Mutating a nanobody against the hydrogenase maturation factor HypA

The target was archaeal HypA, a protein that helps deliver nickel to hydrogenases. The sequence used may represent only one domain.

Target sequence: MHDAVIAKSILRDLEQYGSIKKAYLEIGELFGIEPDHLLEHLKEVSDIEFDVVQSKSEVICKDCKFKGQANITMRMHDFVLYDCPKCGSSVEVIKGDKIIIVKVEK

Starting nanobody (VHH, 119 residues): EVQLVESGGGVVQPGGSLRLSCAASGSISSLLYMAWYRQAPGKQRELVALITSDGITASADSVKGRFTISRVNAKDTVYLQMNSLRPEDTALYYCYMKGREGYEVLHYWGQGTLVTVSS

Here is the predicted structure of the unmutated complex.
């Protein structure tokens, strides 16, 4: 039930804003949790309205100098594995591996 | 906080075997996987094998059939059994742990153990 733990952790962080009606979340594609699955768990434990979108990754490969979206090689329940789409080497993630609270509306 | 300490590296002849160990200390609220990576001189670090919190394993094509990852939860220890070693397996081998605290991703690396395959 990792999605439920993630949802509760997001709600705890949202408490700092006081009473809110809507929150906007961005899930990086390399984080591994599907937006619809997270939204389902958020609805179970909160009356806050959520807008949840997935963002594309940006990675850099030091071997072949590729810069762009990562190649996802394996999808597990709550994470993904990825590499360079050009050469298959490990990559440095610039963005797309986090959940971000983009904004809230009171 | 987690600390990872590798051991078991050494010098071995081609065709030989070694067993690497990784001892984890500390705790993490949500483990995703533990893994072995390796880095040869002049190359980037590459994934060798991983084991998930549920015990599912995966390995690089270059080591399939030769290397086996395993975990003993009671001792917080991950092993890499390396058989049929080749000179191209020479590298610094790192233990890695990926986990979460809430929705933050946590990464822990060991300092590495050297494996040299030569006659």
């Amino acid at each position: 039930m990792h999605d439920a733990v993630i949802a509760k952790s997001i709600l705890r962080d949202l408490e700092q804003y006081g009473s809110i009606k809507k929150a906007y979340l961005e899930i990086g594609e390399l984080f591994g949790i599907e937006p619809d699955h997270l939204l389902e768990h958020l609805k179970e434990v909160s009356d806050i309205e959520f807008d949840v979108v997935q963002s594309k990754s940006e990675v850099i490969c030091k071997d072949c100098k590729f810069k762009g979206q990562a190649n996802i090689t394996m999808r597990m329940h709550d994470f993904v594995l990825y590499d360079c789409p050009k050469c298959g080497s490990s990559v440095e993630v610039i963005k797309g591996d986090k959940i971000i609270i983009v904004k809230v509306e009171k | 906080e987690v600390q990872l300490v590798e051991s078991g590296g050494g010098v071995v002849q081609p065709g030989g075997s070694l067993r690497l160990s990784c001892a984890a200390s500390g705790s993490i609220s949500s483990l995703l996987y533990m893994a072995w990576y390796r880095q040869a001189p002049g190359k980037q670090r590459e994934l060798v094998a991983l084991i998930t919190s549920d015990g599912i394993t995966a390995s690089a094509d270059s080591v399939k059939g030769r290397f086996t990852i395993s975990r003993v939860n009671a001792k917080d220890t991950v092993y890499l059994q390396m058989n049929s070693l080749r000179p191209e397996d020479t590298a610094l081998y790192y233990c890695y742990m990926k986990g979460r605290e809430g929705y933050e991703v946590l990464h822990y690396w060991g300092q590495g153990t050297l494996v040299t395959v030569s006659s």

The starting site spanned a helix bearing His2, Ile6, Ser9, Ile10 and Asp13, loop residues including Phe31, Asp78 and Phe79, and the strand residues Leu81 and Ile99. Numbering is sequential along each chain and follows no antibody scheme. All structures and binding effects described here were computed, and none was measured.

Each candidate was made from the current lead, initially the starting nanobody, and compared with it. Mutations always refer to the nanobody.

1. The L32W mutation was predicted to diminish binding greatly. In CDR1, Leu32 had rested against the target's Phe79, whereas the tryptophan candidate had no reliable pose. The large indole may have been too bulky for this spot.

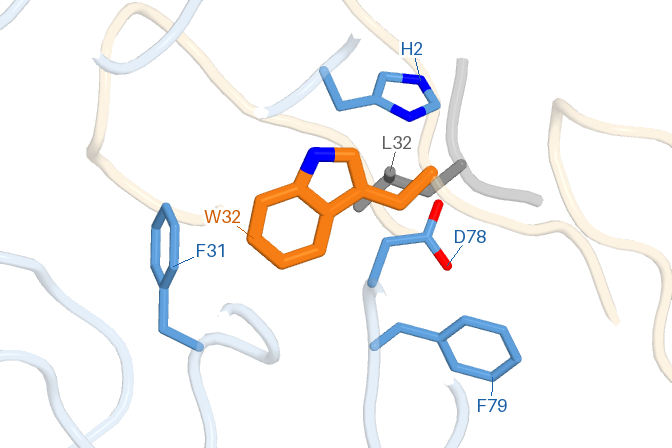
L32W near target His2, Phe31, Asp78 and Phe79, with the old side chain gray, the new one orange and target residues blue. The close-ups each come from a single predicted structure, whose polar contacts are dashed; the text goes by what most predictions agree on, which may be fewer bonds.

2. By the model's reckoning, Y103W was a far weaker binder than the current lead. In CDR3, Tyr103 had contacted target Ser9, Ile10, Asp13, Phe31 and Ile99, with a hydrogen bond to Asp13. Tryptophan gave no dependable pose, perhaps because its fused rings did not fit between helix and strand.

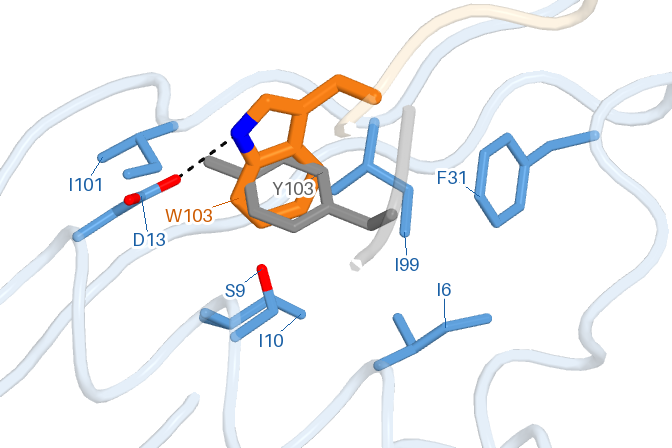
Y103W near target Ser9, Ile10, Asp13 and Ile99.

3. In silico, the affinity of R100K declined steeply. Arg100 in CDR3 had lain against target Ile6 and Phe31 and hydrogen-bonded to the backbone of Phe31 and Asp78. Lysine kept all but the Ile6 contact, and the nanobody's Tyr103 gained a backbone hydrogen bond with target Ile99. Positive charge alone seemed insufficient, so arginine's broad, flat guanidinium group may have mattered.

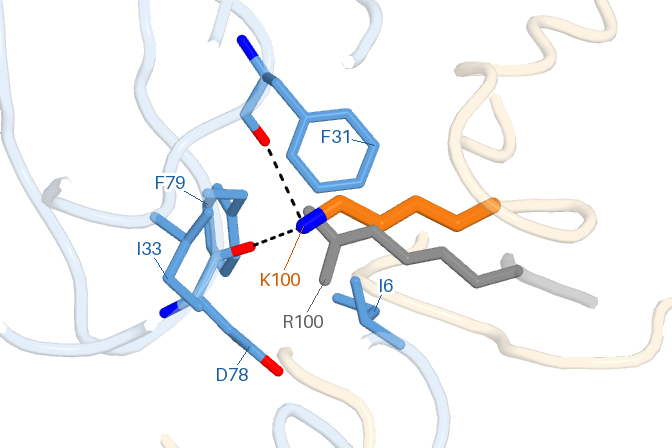
R100K near target Ile6, Phe31 and Asp78.

4. Versus the current lead, S30I was predicted to be the stronger binder. In CDR1, Ser30 had hydrogen-bonded to target His2, while isoleucine nestled against both His2 and Val5. The nanobody's Arg100 also gained a salt bridge with target Asp78. A nonpolar side chain plausibly suited this end of the helix, and S30I was carried forward.

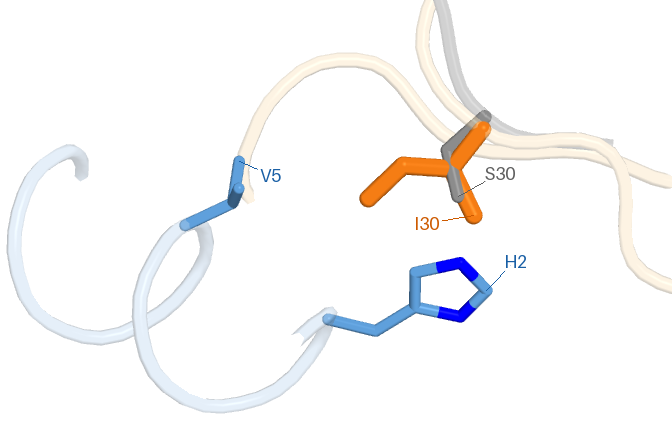
S30I beside target His2 and Val5.

5. With Y103L, modelled binding appeared greatly diminished. Leucine touched target Ile10 and Ile99 and formed a backbone hydrogen bond with Ile99, but gave up tyrosine's contacts with Ser9 and Asp13. The pose shifted, and Arg100 lost its salt bridge to target Asp78. The nanobody's Lys98 now bonded to the backbone of target Val80, and its Glu104 met the target's own Lys98. In this setting, the new contacts apparently did not make up for the losses.

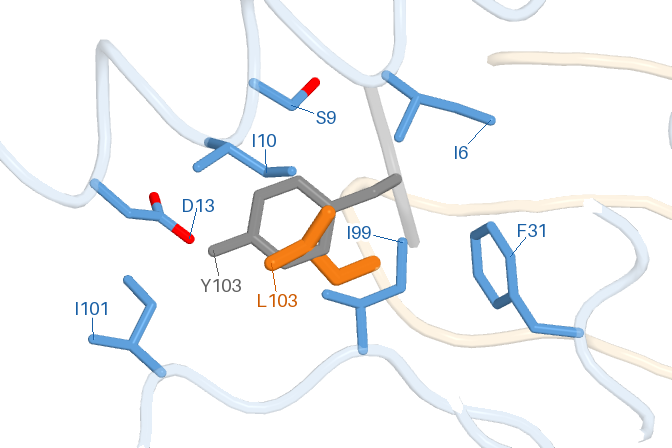
Y103L near target Ser9, Ile10, Asp13 and Ile99.

6. Y103S was predicted to be a much worse binder. No trustworthy pose emerged. Serine was probably too small and polar to replace the ring that had covered target Ile10 and Ile99.

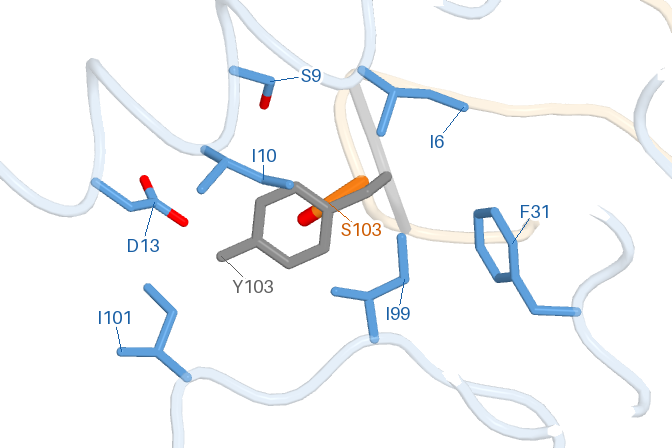
Y103S laid onto the earlier design's pose, near target Ile10, Asp13 and Ile99.

7. The Y33F/Y103L pair sharply reduced predicted binding. In CDR1, Phe33 kept tyrosine's contacts with target Phe79 and Leu81. Leu103 sat against target Ile6, Ser9 and Ile10, without Asp13 or Ile99. Y103L alone had already fared badly, so this said little about the hydroxyl of Tyr33.

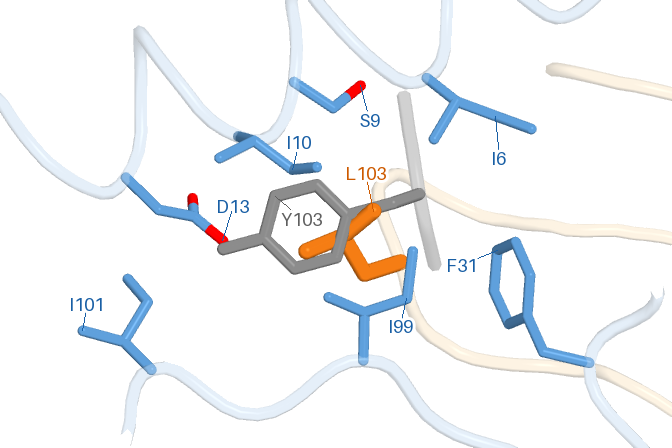
Y103L from the double mutant, near target Ile6, Ser9 and Ile10.

8. The model rated L50R a far weaker binder than the current lead. Both leucine and arginine at this CDR2 position touched target Leu81, so the contacts did not explain the drop. Placing a charge against a nonpolar side chain may have been costly.

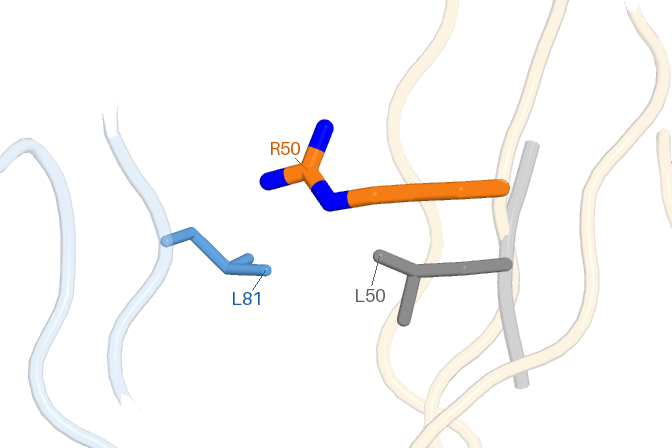
L50R beside target Leu81.

9. L32W, now on the lead carrying S30I, brought a steep fall in computed affinity. Again, leucine's contact with target Phe79 gave way to an unresolved pose, consistent with limited room at this position.

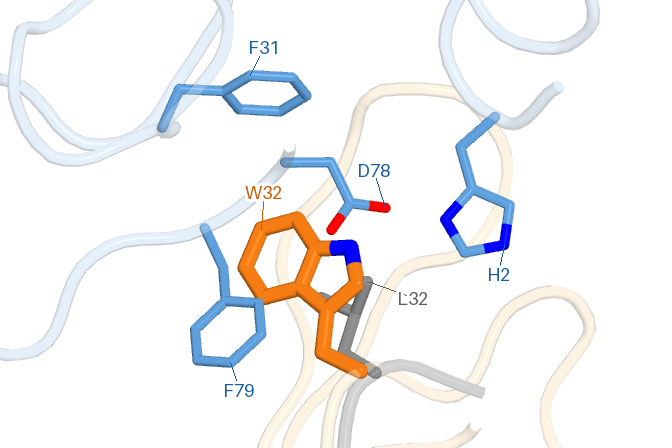
L32W near target His2, Phe31, Asp78 and Phe79.

10. Against the current lead, T52M/R100S was expected to bind much more weakly. In CDR2, Met52 kept threonine's contact with target Phe79 and added Met76. Ser100 hydrogen-bonded to target His2 but lost arginine's contacts with Ile6 and Phe31, along with its backbone bond and salt bridge to Asp78. Losing arginine was a likely cause, although neither mutation was tested alone.

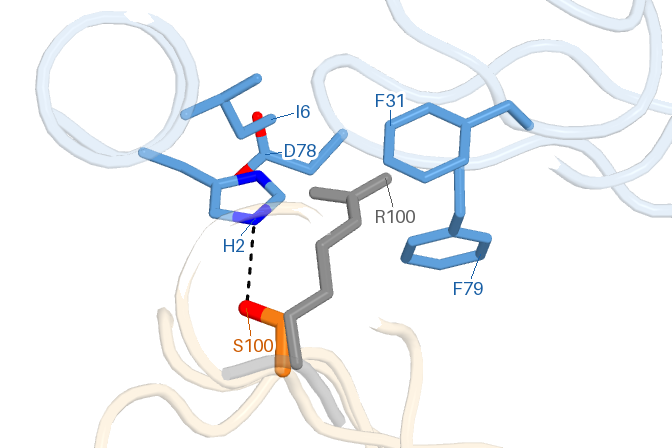
R100S near target His2, Ile6, Phe31 and Asp78.

11. In the presence of K98Q/Y103F, predicted binding was enhanced. In CDR3, Lys98 had made no steady contact, and Gln98 only grazed target Phe79 and Tyr82. Phe103 retained tyrosine's packing, losing the hydrogen bond to target Asp13 and gaining a backbone one with Ile99. The pose shifted and engaged more framework: Tyr37 met target Ser90, Gln39 hydrogen-bonded to Asp63, and Gln44 moved from Asp63 to Ser89. Ile30 lost target Val5, and Arg100 lost its salt bridge. The new seating may have outweighed these losses, but credit could not be divided between the mutations. Both were carried forward.

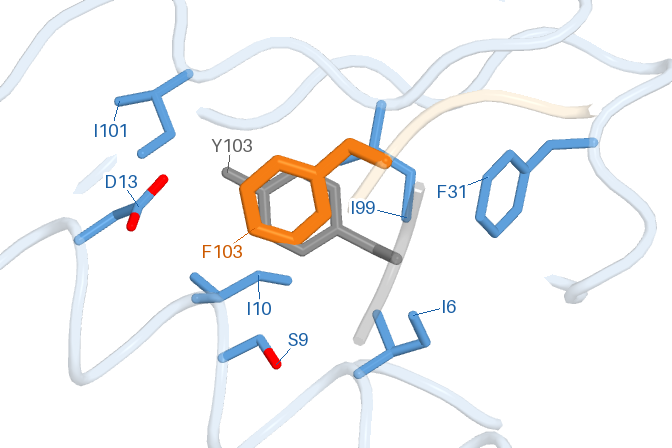
Y103F near target Ser9, Ile10, Asp13 and Ile99.

12. L31Y was a worse binder in the predictions. Leu31 in CDR1 had just brushed target His2, and tyrosine found no steady partner. So small a change in contacts did not readily explain the decline.

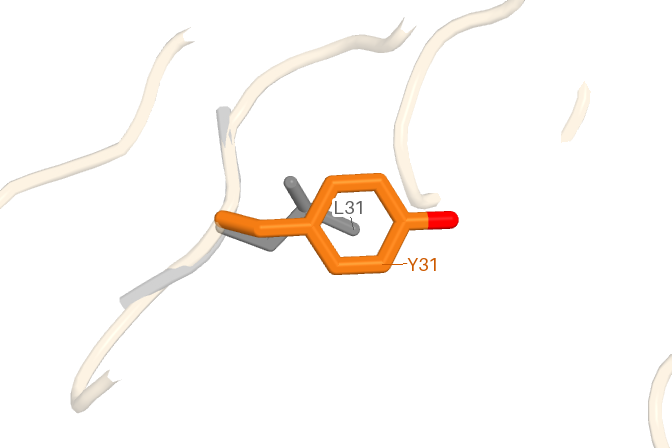
L31Y, with no target residue close enough to be drawn.

13. Y33G/F103T diminished modelled binding. Gly33 lost target Leu81 and scarcely reached Phe79. Thr103 held on to target Ile99 but left Ser9, Ile10 and Asp13. The recently gained framework contacts disappeared, while Leu32, Leu47 and Leu50 picked up target Asp78, Leu81 and Met74, respectively. Both mutations removed nonpolar surface, and either could have been responsible.

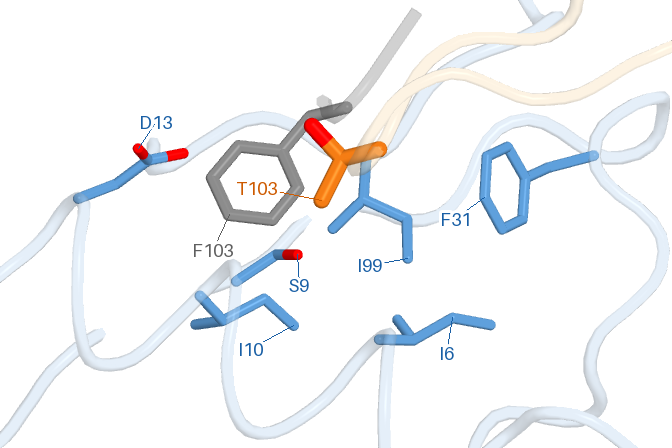
F103T near target Ser9, Ile10, Asp13 and Ile99.

14. By the model's estimate, S53N bound about as well as the current lead. Ser53 in CDR2 had only skimmed target His2, and asparagine made no lasting contact. The position seemed peripheral, and the mutation was not kept.

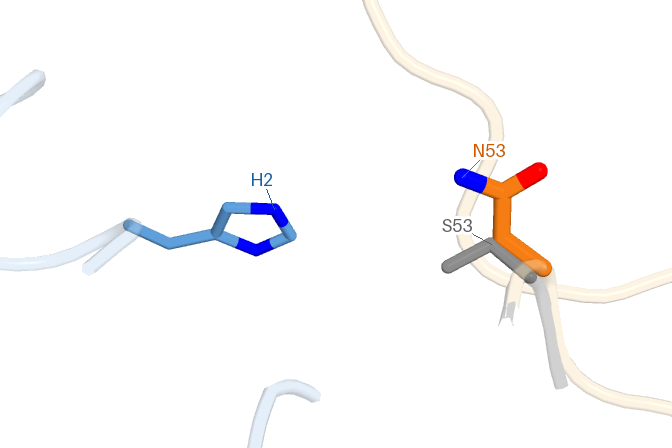
S53N near target His2.

15. The computed affinity of Y33M/F103I fell far below that of the current lead. Met33 still touched target Phe79 and Leu81, but Ile103 kept only its packing with Ile99, losing the helix and the backbone bond. The same framework contacts vanished. Ile30 regained target Val5, Leu50 reached Met74, and Gln98 bonded to the backbone of Val80. Like threonine, isoleucine branches close to the backbone and may have been poorly shaped to reach the helix, though Y33M could also have contributed.

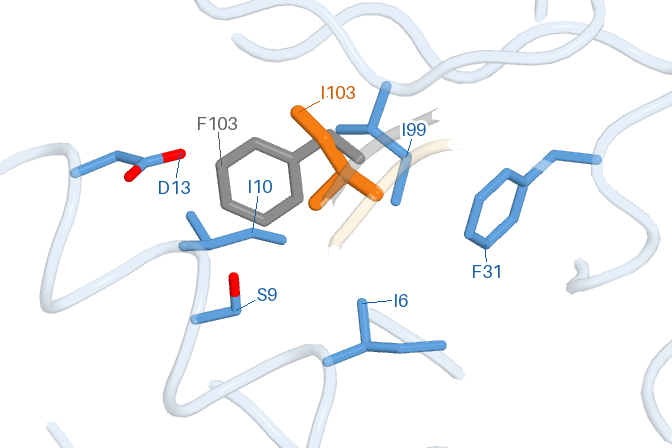
F103I near target Ser9, Ile10, Asp13 and Ile99.

16. Versus the current lead, F103L was predicted to bind more strongly, and it was carried forward. Leucine gave up target Asp13 but kept Ser9, Ile10 and Ile99, including the backbone hydrogen bond with Ile99. It may have fitted the shifted pose more comfortably than a ring. This candidate differed from the fifth only by K98Q, so leucine's predicted value depended on the nanobody's residue 98.

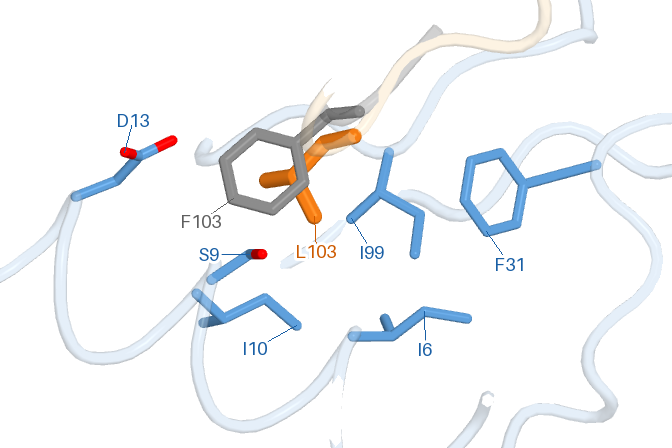
F103L near target Ser9, Ile10 and Ile99.

17. With Y33K/V105T, binding appeared much weaker in the model. Lys33 made only glancing contact with target Phe79, Val80 and Leu81, where tyrosine had lain against Phe79 and Leu81. In CDR3, Thr105 kept valine's contacts with target Asp97 and added a hydrogen bond to its backbone, but lost Phe31. Leu32 lost target Phe79, Gln44 lost Gly88, and Arg45 lost a hydrogen bond to Ser90. The nanobody's Asp54 also approached the like-charged target Asp78. Both mutations put polar groups against nonpolar surfaces, a plausible shared cause.

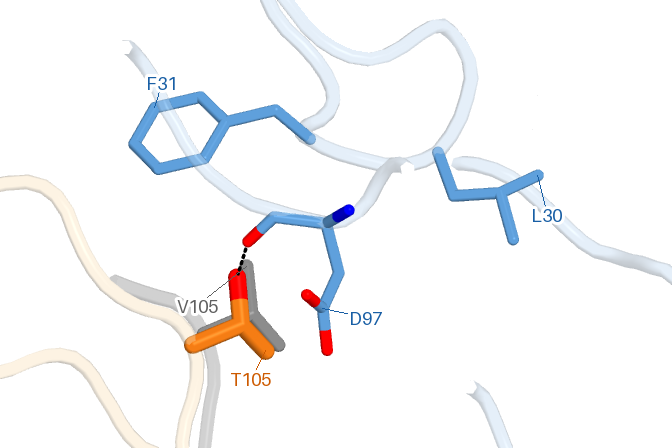
V105T near target Leu30, Phe31 and Asp97.

18. E104A was predicted to be a roughly neutral change. Both glutamate and alanine at this CDR3 position touched the target's Lys98, suggesting that the negative charge contributed little. The current lead was retained.

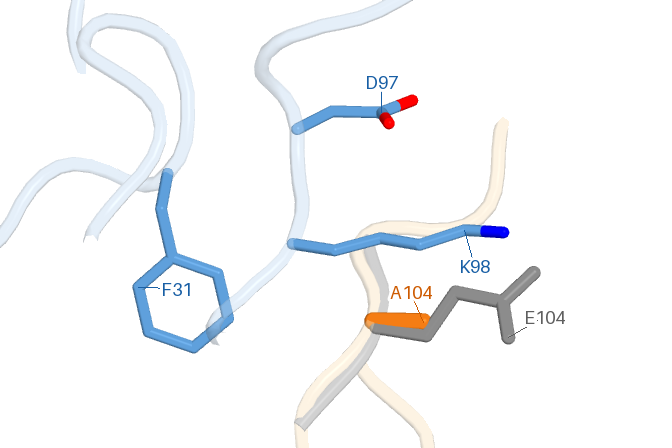
E104A near target Phe31, Asp97 and Lys98.

The best design was the sixteenth candidate, carrying S30I/K98Q/Y103L relative to the start. It was predicted to bind far better than the starting nanobody, with a confidently modelled interface.

Final sequence: EVQLVESGGGVVQPGGSLRLSCAASGSISILLYMAWYRQAPGKQRELVALITSDGITASADSVKGRFTISRVNAKDTVYLQMNSLRPEDTALYYCYMQGREGLEVLHYWGQGTLVTVSS

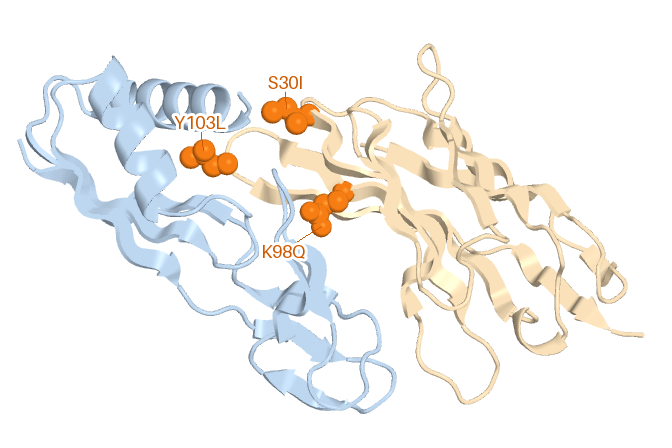
The final complex, with the target pale blue, the nanobody pale orange and the side chains that differ from the start as orange spheres.

Against HypA, the predictions favored nonpolar contacts supported by backbone hydrogen bonds. They preferred isoleucine at nanobody position 30, beside target His2, and retained Leu32, Tyr33, Leu50 and Thr52 over target Phe79 and Leu81. In CDR3, they favored Arg100 against target Phe31 and Asp78, and a side chain at 103 that spanned the helix and Ile99. Leucine did this best, provided position 98 was glutamine rather than lysine. Leu103 and Val105 formed backbone bonds with target Ile99 and Asp97, while framework residues Tyr37, Gln39, Gln44, Arg45 and Trp109 engaged target Asp63 and the Gly88 to Ser90 loop.

The predictions disfavored tryptophan at 32 or 103, serine at 103, tyrosine at 31, arginine at 50 and lysine at 100. Replacing Tyr33 or Val105, or placing threonine or isoleucine at 103, also fared poorly, but was tested only in pairs. Positions 53 and 104 tolerated the mutations tried.